# Redesigning a small helical binder for a molluscan ADF-H domain

The target is an ADF-H domain-containing protein from a mollusc, and the binder is a 63-residue minibinder.

Target sequence: MASGVAVSDECIRVYDEIKMGHQWLYIIYRVSEDLRTIIVEEKAGHDKTYQDFVARLKQAEAKRQCRYAVFDVRFIQNDVPQERLAFFLWSPDMATIKQKMIYTSSKQALRNKMRGIHAEIQCTEDSDLTMSNILERICSKYT

Starting binder sequence: MTRVERILAALDRLAKRDPERAFRNQYQYVDRGEIPEAQADRQFKIIVRLMAEAAARRRRRRQ

Predicted complex (target, then binder):
């Protein structure tokens, strides 16, 4: 059974901004407190870093909460610069079971609005959030 | 066996054959307060792992 959680229009609009406009380094989404809607929590420009992104996820973990995110991952492969959009489900082990369940059941509704995601990454602990792990997940998708 | 124990056992059996349905059923039990959150959390990790494994098998068949 789907959770019935709606995706706000802003989620779609901001996703288009990162996909088409390359405007943001990352976007963080959350389910609203009334558990009815996925909304944009933060849009971060290219003046931010991956470490800033991880810190924001850790802030949600401190509240025992999950998040979704899209990150514009940039790396070099075979001497060629690459850019890939990665979708994150941040579901830390210490998040409440209700948070884990609502984010798991609502994920597909959000993902159905996001064409162009290269990789979908579920993370539950700090070691999952290292850039080396993220790059491995992204690069192994082609093999 | 208590009612909670019967529910958890049934969810464990269901998860092995249909983890997506087990997830949906567990969600309802937790939402209704019918199983304890700590035990649901342990079982949830197993169910999600089985869902991910099933999804990976589907992707490999399409390659």
């Amino acid at each position: 059974m789907a959770s019935g959680v709606a995706v706000s229009d802003e989620c779609i609009r901001v996703y288009d901004e990162i996909k088409m406009g390359h405007q943001w380094l990352y976007i963080i989404y959350r389910v609203s407190e009334d558990l009815r809607t996925i909304i944009v929590e933060e849009k971060a420009g290219h003046d931010k870093t991956y470490q800033d992104f991880v810190a924001r996820l850790k802030q949600a973990e401190a509240k025992r909460q999950c998040r979704y995110a899209v990150f514009d991952v940039r790396f070099i492969q075979n001497d060629v610069p690459q850019e890939r959009l990665a979708f994150f489900l941040w579901s830390p082990d210490m998040a409440t079971i209700k948070q884990k369940m609502i984010y798991t059941s609502s994920k597909q509704a959000l993902r159905n609005k996001m064409r162009g995601i290269h990789a979908e990454i579920q993370c539950t602990e700090d070691s999952d959030l290292t850039m080396s792990n993220i790059l491995e997940r992204i690069c192994s998708k082609y093999t | 066996m208590t009612r909670v124990e019967r529910i958890l056992a049934a969810l464990d059996r269901l998860a092995k054959r249909d983890p997506e349905r087990a997830f949906r059923n567990q969600y309802q039990y937790v939402d209704r307060g019918e199983i304890p959150e700590a035990q649901a959390d342990r079982q949830f990790k197993i169910i999600v792992r089985l869902m991910a494994e099933a999804a990976a098998r589907r992707r490999r068949r399409r390659q």

Nobody has measured binding here: the structures and the effects of every edit are outputs of a structure prediction model.

1. Does Y27R leave the binding affinity of the binder intact? No, the predicted affinity drops, and the starting design stays the best design so far. Y27 sits on the binder's helix 2, where its aromatic ring lies against the target's M101 and I102. With R27 the model no longer places the binder with confidence, so no new contacts can be read. A likely reason is that a charged side chain is a poorer match than an aromatic ring for these two hydrophobic residues.

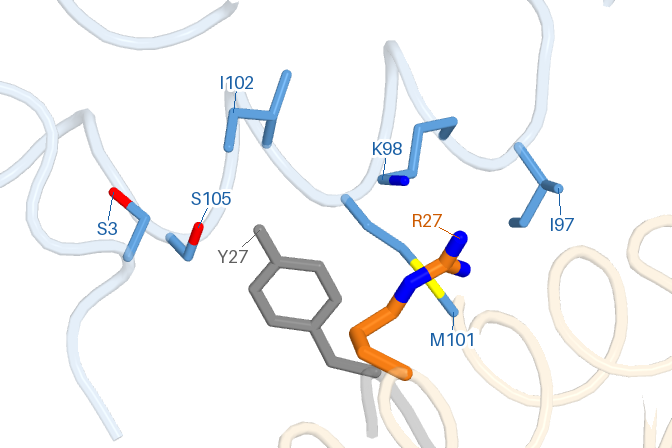
Close-up of Y27R, with the old side chain in gray, the new one in orange and the target's S3, I97, K98, M101, I102 and S105 in blue; the variant is laid onto the earlier design's pose. Only one of the repeated predictions is pictured each time, with dashes for its possible hydrogen bonds; some don't hold up in repeat predictions, and the text doesn't count them.

2. Tighter or looser binding after F44D? Looser, by prediction, so F44 stays. This residue is on the binder's helix 3, and its ring touches the target's I97, K100 and M101. Once it becomes D44, the model cannot settle on a reliable placement. An acid might in principle attract K100, but it is small and charged, and it probably cannot replace the hydrophobic surface that the ring offers I97 and M101.

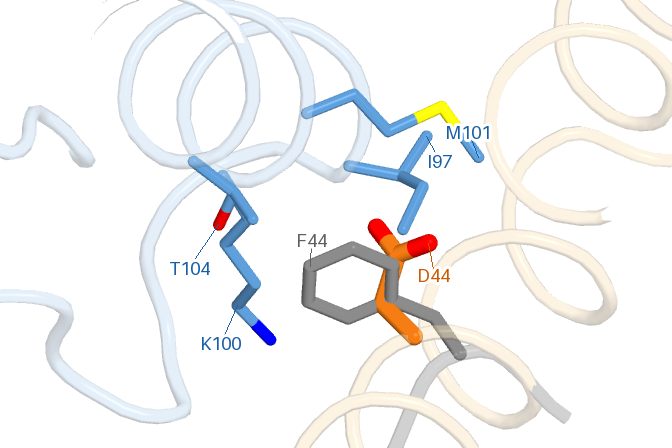
Close-up of F44D, laid onto the earlier design's pose, with the target's I97, K100, M101 and T104.

3. Choose one label for R24L: beneficial, detrimental, or neutral. Detrimental, the model predicts, and the edit is not kept. R24, on the binder's helix 2, has one contact in the starting design, with the target's M1. The L24 variant gives no dependable pose, so what happens to that contact is unknown. Leucine is shorter than arginine and has no charge; either difference could matter, and this round cannot separate them.

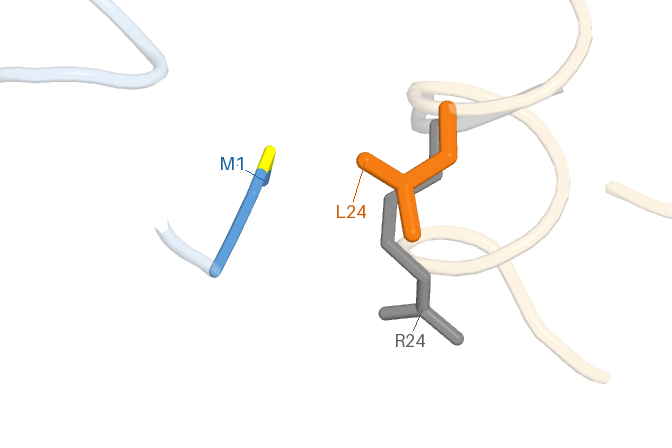
Close-up of R24L, with the target's M1.

4. Does R24M leave the binding affinity of the binder intact? Yes, predicted affinity is essentially unchanged, and with nothing gained the starting design is still the one carried forward. M24 keeps the contact with the target's M1 that R24 makes. Methionine is as uncharged as leucine, so losing the positive charge cannot by itself explain the previous round. Its longer, flexible side chain may be what lets it stand in for arginine.

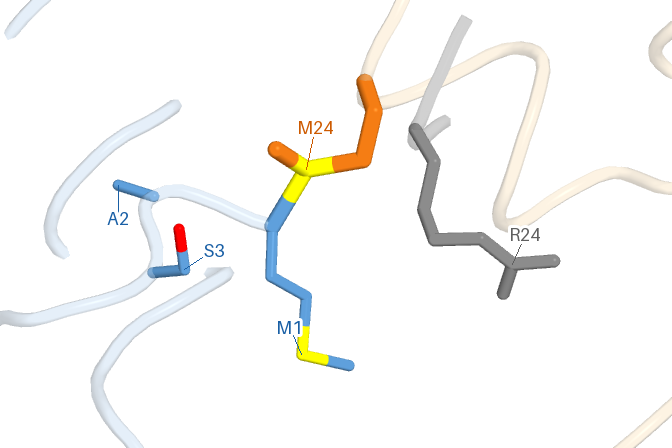
Close-up of R24M, with the target's M1, A2 and S3.

5. Tighter or looser binding after E37M? Looser, according to the model, so E37 is retained. In the starting design this helix 3 residue of the binder rests against the target's I97. Methionine would seem a natural partner for isoleucine, yet the M37 variant yields no trustworthy placement. The single contact seen before the edit does not explain why the glutamate is preferred.

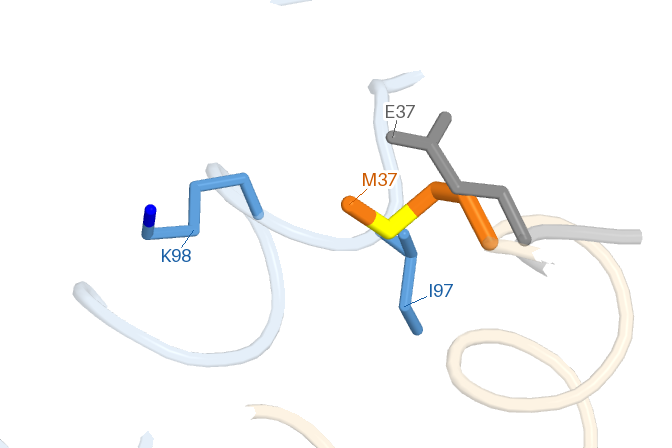
Close-up of E37M, laid onto the earlier design's pose, with the target's I97 and K98.

6. Choose one label for F23Q: beneficial, detrimental, or neutral. Detrimental, as predicted, and F23 remains. On the binder's helix 2, F23 covers the target's M101, T104 and S105. With Q23 the binder's position becomes uncertain in the model. Glutamine could suit the polar T104 and S105, but it is a weaker hydrophobic partner for M101, which is probably the greater loss.

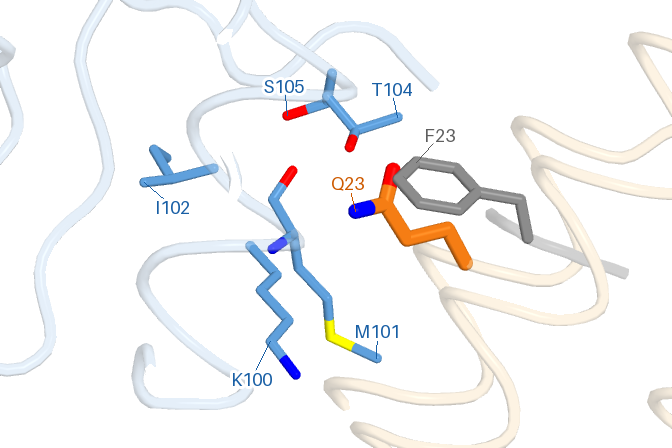
Close-up of F23Q, laid onto the earlier design's pose, with the target's K100, M101, I102, T104 and S105.

7. Does D41Q leave the binding affinity of the binder intact? No, predicted affinity increases, and by a large margin; the design with Q41 becomes the best design so far. D41, on the binder's helix 3, forms a salt bridge with the target's K100. Q41 gives up that charge pairing but keeps a hydrogen bond to K100, adds one to the backbone of A95, and also lies against I97 and K100. The longer, neutral amide probably helps by serving polar and hydrophobic neighbours at once. The gain comes even though the modelled salt bridge between the binder's D31 and the target's K98 disappears.

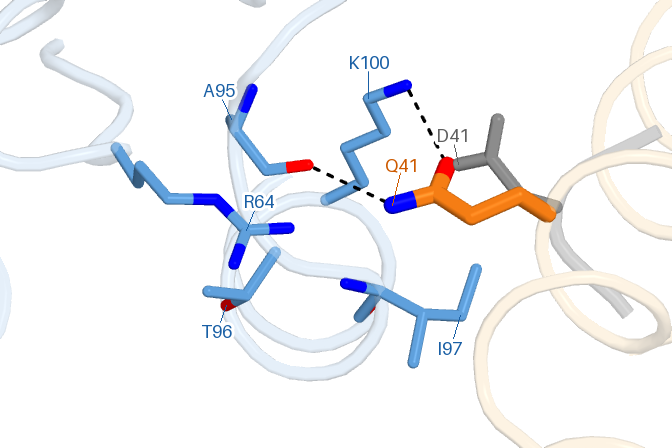
Close-up of D41Q, with the target's R64, A95, T96, I97 and K100.

8. Tighter or looser binding after Y27R, now that Q41 is in place? Much looser, by prediction, and Y27 stays. In this design the tyrosine touches the target's S105 as well as M101 and I102. R27 again leaves the model without a pose it can stand behind. The inference from the first test of this edit still fits: arginine is a poor substitute for an aromatic ring beside M101 and I102. The improvement at position 41 does not rescue it.

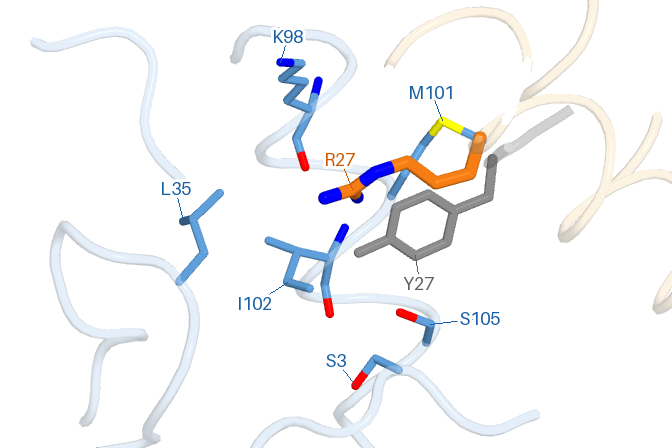
Close-up of Y27R, laid onto the earlier design's pose, with the target's S3, L35, K98, M101, I102 and S105.

9. Choose one label for Q26M: beneficial, detrimental, or neutral. Beneficial, the model predicts, and M26 joins Q41 in the best design so far. Q26 is on the binder's helix 2 and rests on the target's M101. M26 keeps that contact and also reaches I97. Both target residues are hydrophobic, so exchanging a polar amide for a hydrophobic side chain of similar length is a plausible source of the gain.

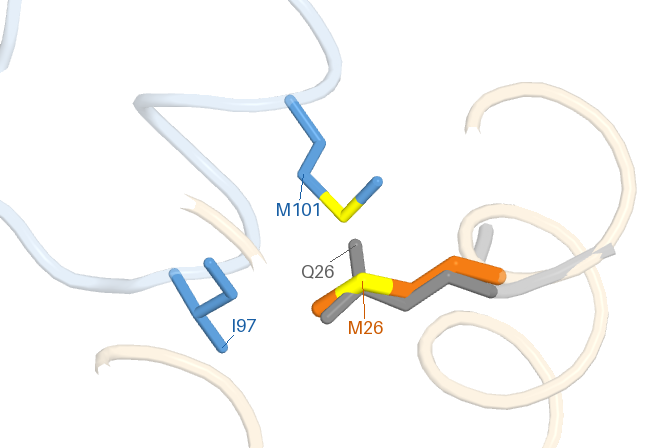
Close-up of Q26M, with the target's I97 and M101.

10. Does Y27R leave the binding affinity of the binder intact once M26 is present too? Yes, predicted affinity is about the same, though the tyrosine version is the one carried forward. This time R27 has a clear modelled position: it still lies along the target's M101 and I102, and it adds a hydrogen bond to S105. Elsewhere, the binder's M51 loses its contact with the target's M1. M26 is the only difference from the design in which this edit did great harm, so the added hydrophobic contact there may make the binder more tolerant of arginine at 27.

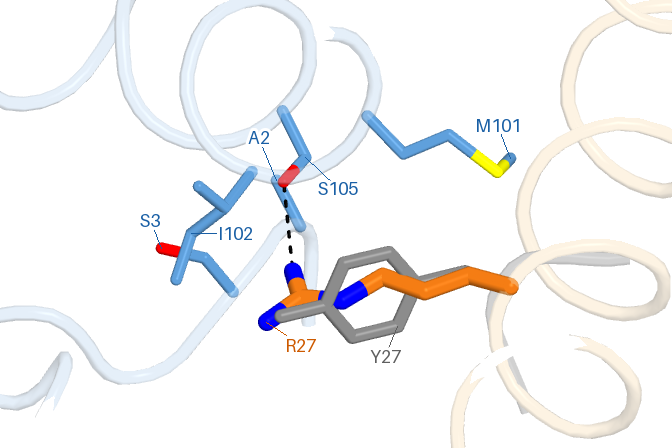
Close-up of Y27R, with the target's A2, S3, M101, I102 and S105.

11. Tighter or looser binding after F44Q? Far looser, in the model's estimate, so F44 is kept. The phenylalanine still covers the target's I97, K100 and M101, and Q44 leaves the complex without a convincing pose. Glutamine carries no charge, so the harm at this position is not only a matter of introducing an acid, as F44D did. What both replacements lack is a hydrophobic aromatic ring, and that is the likelier common cause.

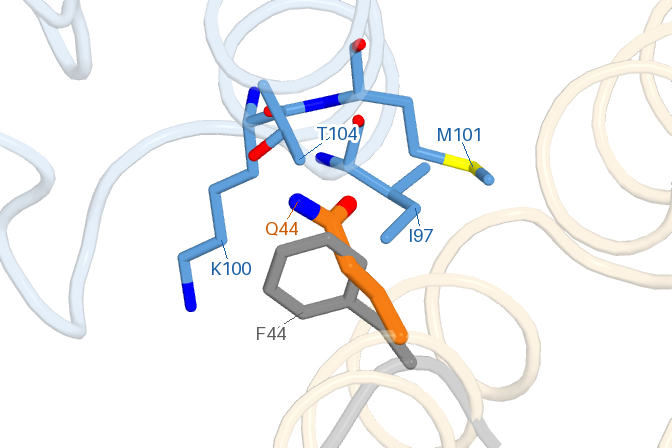
Close-up of F44Q, laid onto the earlier design's pose, with the target's I97, K100, M101 and T104.

12. Choose one label for D31F: beneficial, detrimental, or neutral. Beneficial, by prediction, and F31 is carried forward with Q41 and M26. D31, on the binder's helix 2, pairs its negative charge with the target's K98. F31 loses the salt bridge but lies against the same lysine, while the binder's Y27 gains a contact with the target's S105. A large ring can cover the carbon chain of a lysine, which may more than repay the lost charge pairing.

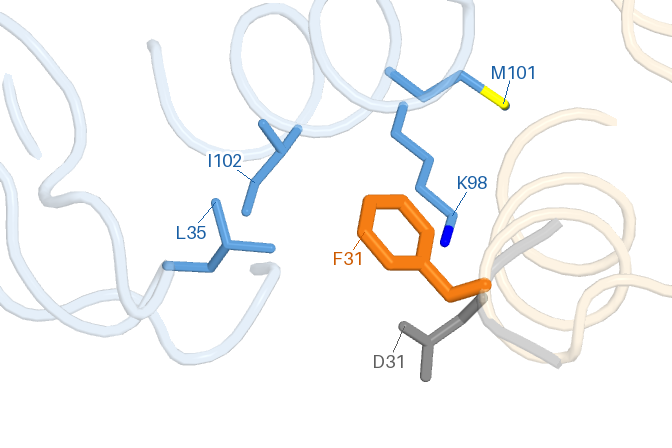
Close-up of D31F, with the target's L35, K98, M101 and I102.

13. Does Q41V leave the binding affinity of the binder intact? No, predicted affinity drops sharply, and Q41 stays. V41 still touches the target's I97, but the hydrogen bonds to K100 and to the backbone of A95 are gone, along with the packing on K100. Valine has no polar group to replace them, which is the probable main cost. Other contacts move too: the binder's F31 gains M101 and its E37 gains K98, while F23 loses M1 and both M26 and V30 lose I97.

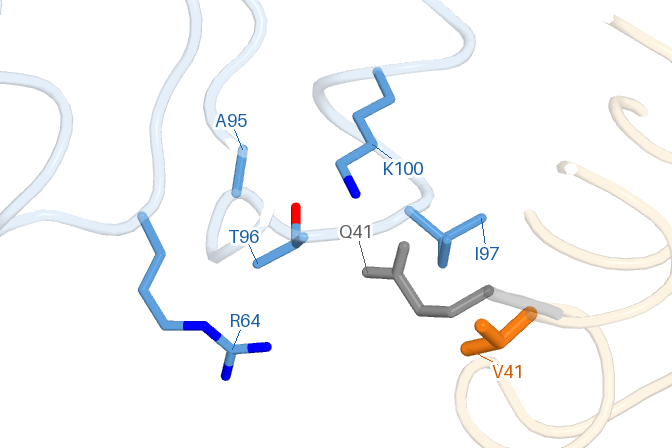
Close-up of Q41V, with the target's R64, A95, T96, I97 and K100.

14. Tighter or looser binding after F31I? Looser, the model suggests, so F31 remains. I31 keeps the contact with the target's K98 and even adds one with I102, but the binder's Y27 loses its touch on S105. A count of neighbours would not predict this result. Isoleucine is smaller and has no aromatic ring, so it may cover the lysine less well.

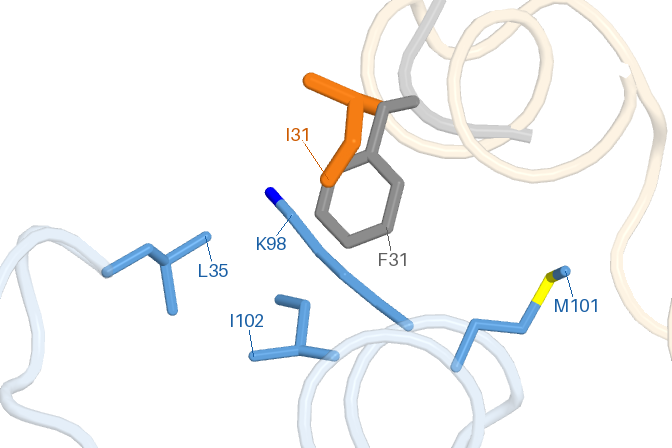
Close-up of F31I, with the target's L35, K98, M101 and I102.

15. Choose one label for E37M: beneficial, detrimental, or neutral. Strongly detrimental, as modelled, and E37 is kept. In this improved design the glutamate does more than rest on the target's I97: it forms a salt bridge with R64 and a hydrogen bond to the backbone of I97. M37 has no confidently modelled position. Methionine can make neither polar interaction, a likely reason for the larger penalty here than in the starting design.

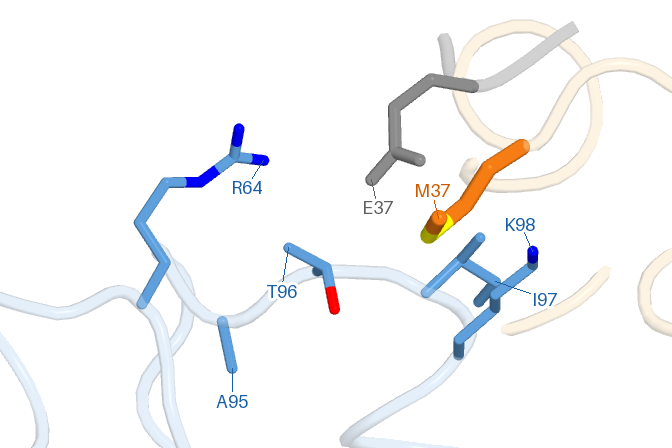
Close-up of E37M, laid onto the earlier design's pose, with the target's R64, A95, T96, I97 and K98.

16. Does V30S leave the binding affinity of the binder intact? No, the model expects a large drop, and V30 stays. On the binder's helix 2, V30 touches the target's I97, K98 and M101; S30 keeps only M101. Serine is smaller and more polar, so it probably fills this largely hydrophobic spot poorly.

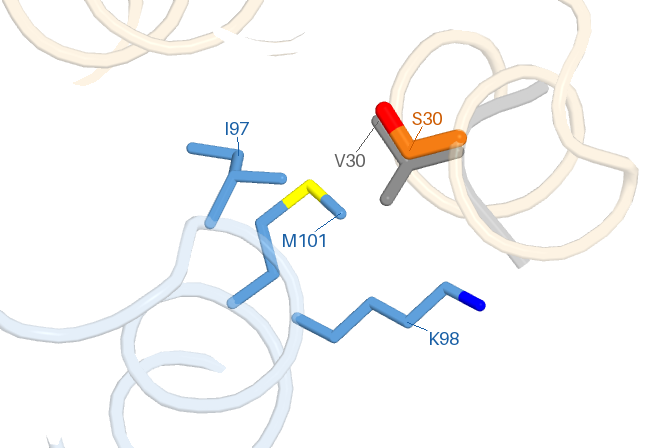
Close-up of V30S, with the target's I97, K98 and M101.

The overall best design therefore carries D41Q + Q26M + D31F, and its predicted affinity is far better than that of the starting design.

Final binder sequence: MTRVERILAALDRLAKRDPERAFRNMYQYVFRGEIPEAQAQRQFKIIVRLMAEAAARRRRRRQ

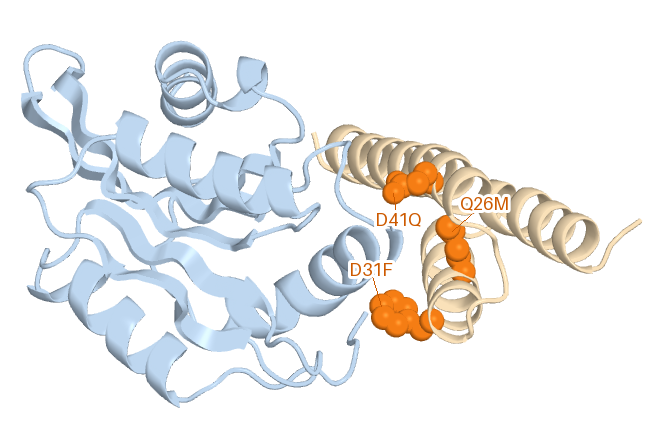
The whole final complex, with the target in pale blue, the binder in pale orange and the side chains that differ from the start shown as orange spheres.

What does this target want from a binder? The predictions favor a hydrophobic core around the target's I97 and M101, framed by well-placed polar contacts. F44 and F23 should stay aromatic, since the polar replacements tried there all do harm. V30 should stay hydrophobic, and methionine at 26 is favored over glutamine. At 31, phenylalanine over K98 is favored over both aspartate and isoleucine.

Position 41 wants a side chain that can hydrogen-bond as well as pack: glutamine is favored over both the acid and valine. Position 37 wants its glutamate, which in the final model engages R64 and the backbone of I97. Position 24 accepts arginine or methionine beside M1, but not leucine. Tyrosine is the safer choice at 27, because arginine is tolerated only in the design that already has Q41 and M26. The main things to avoid are polar replacements in the hydrophobic core and purely hydrophobic ones at 37 and 41.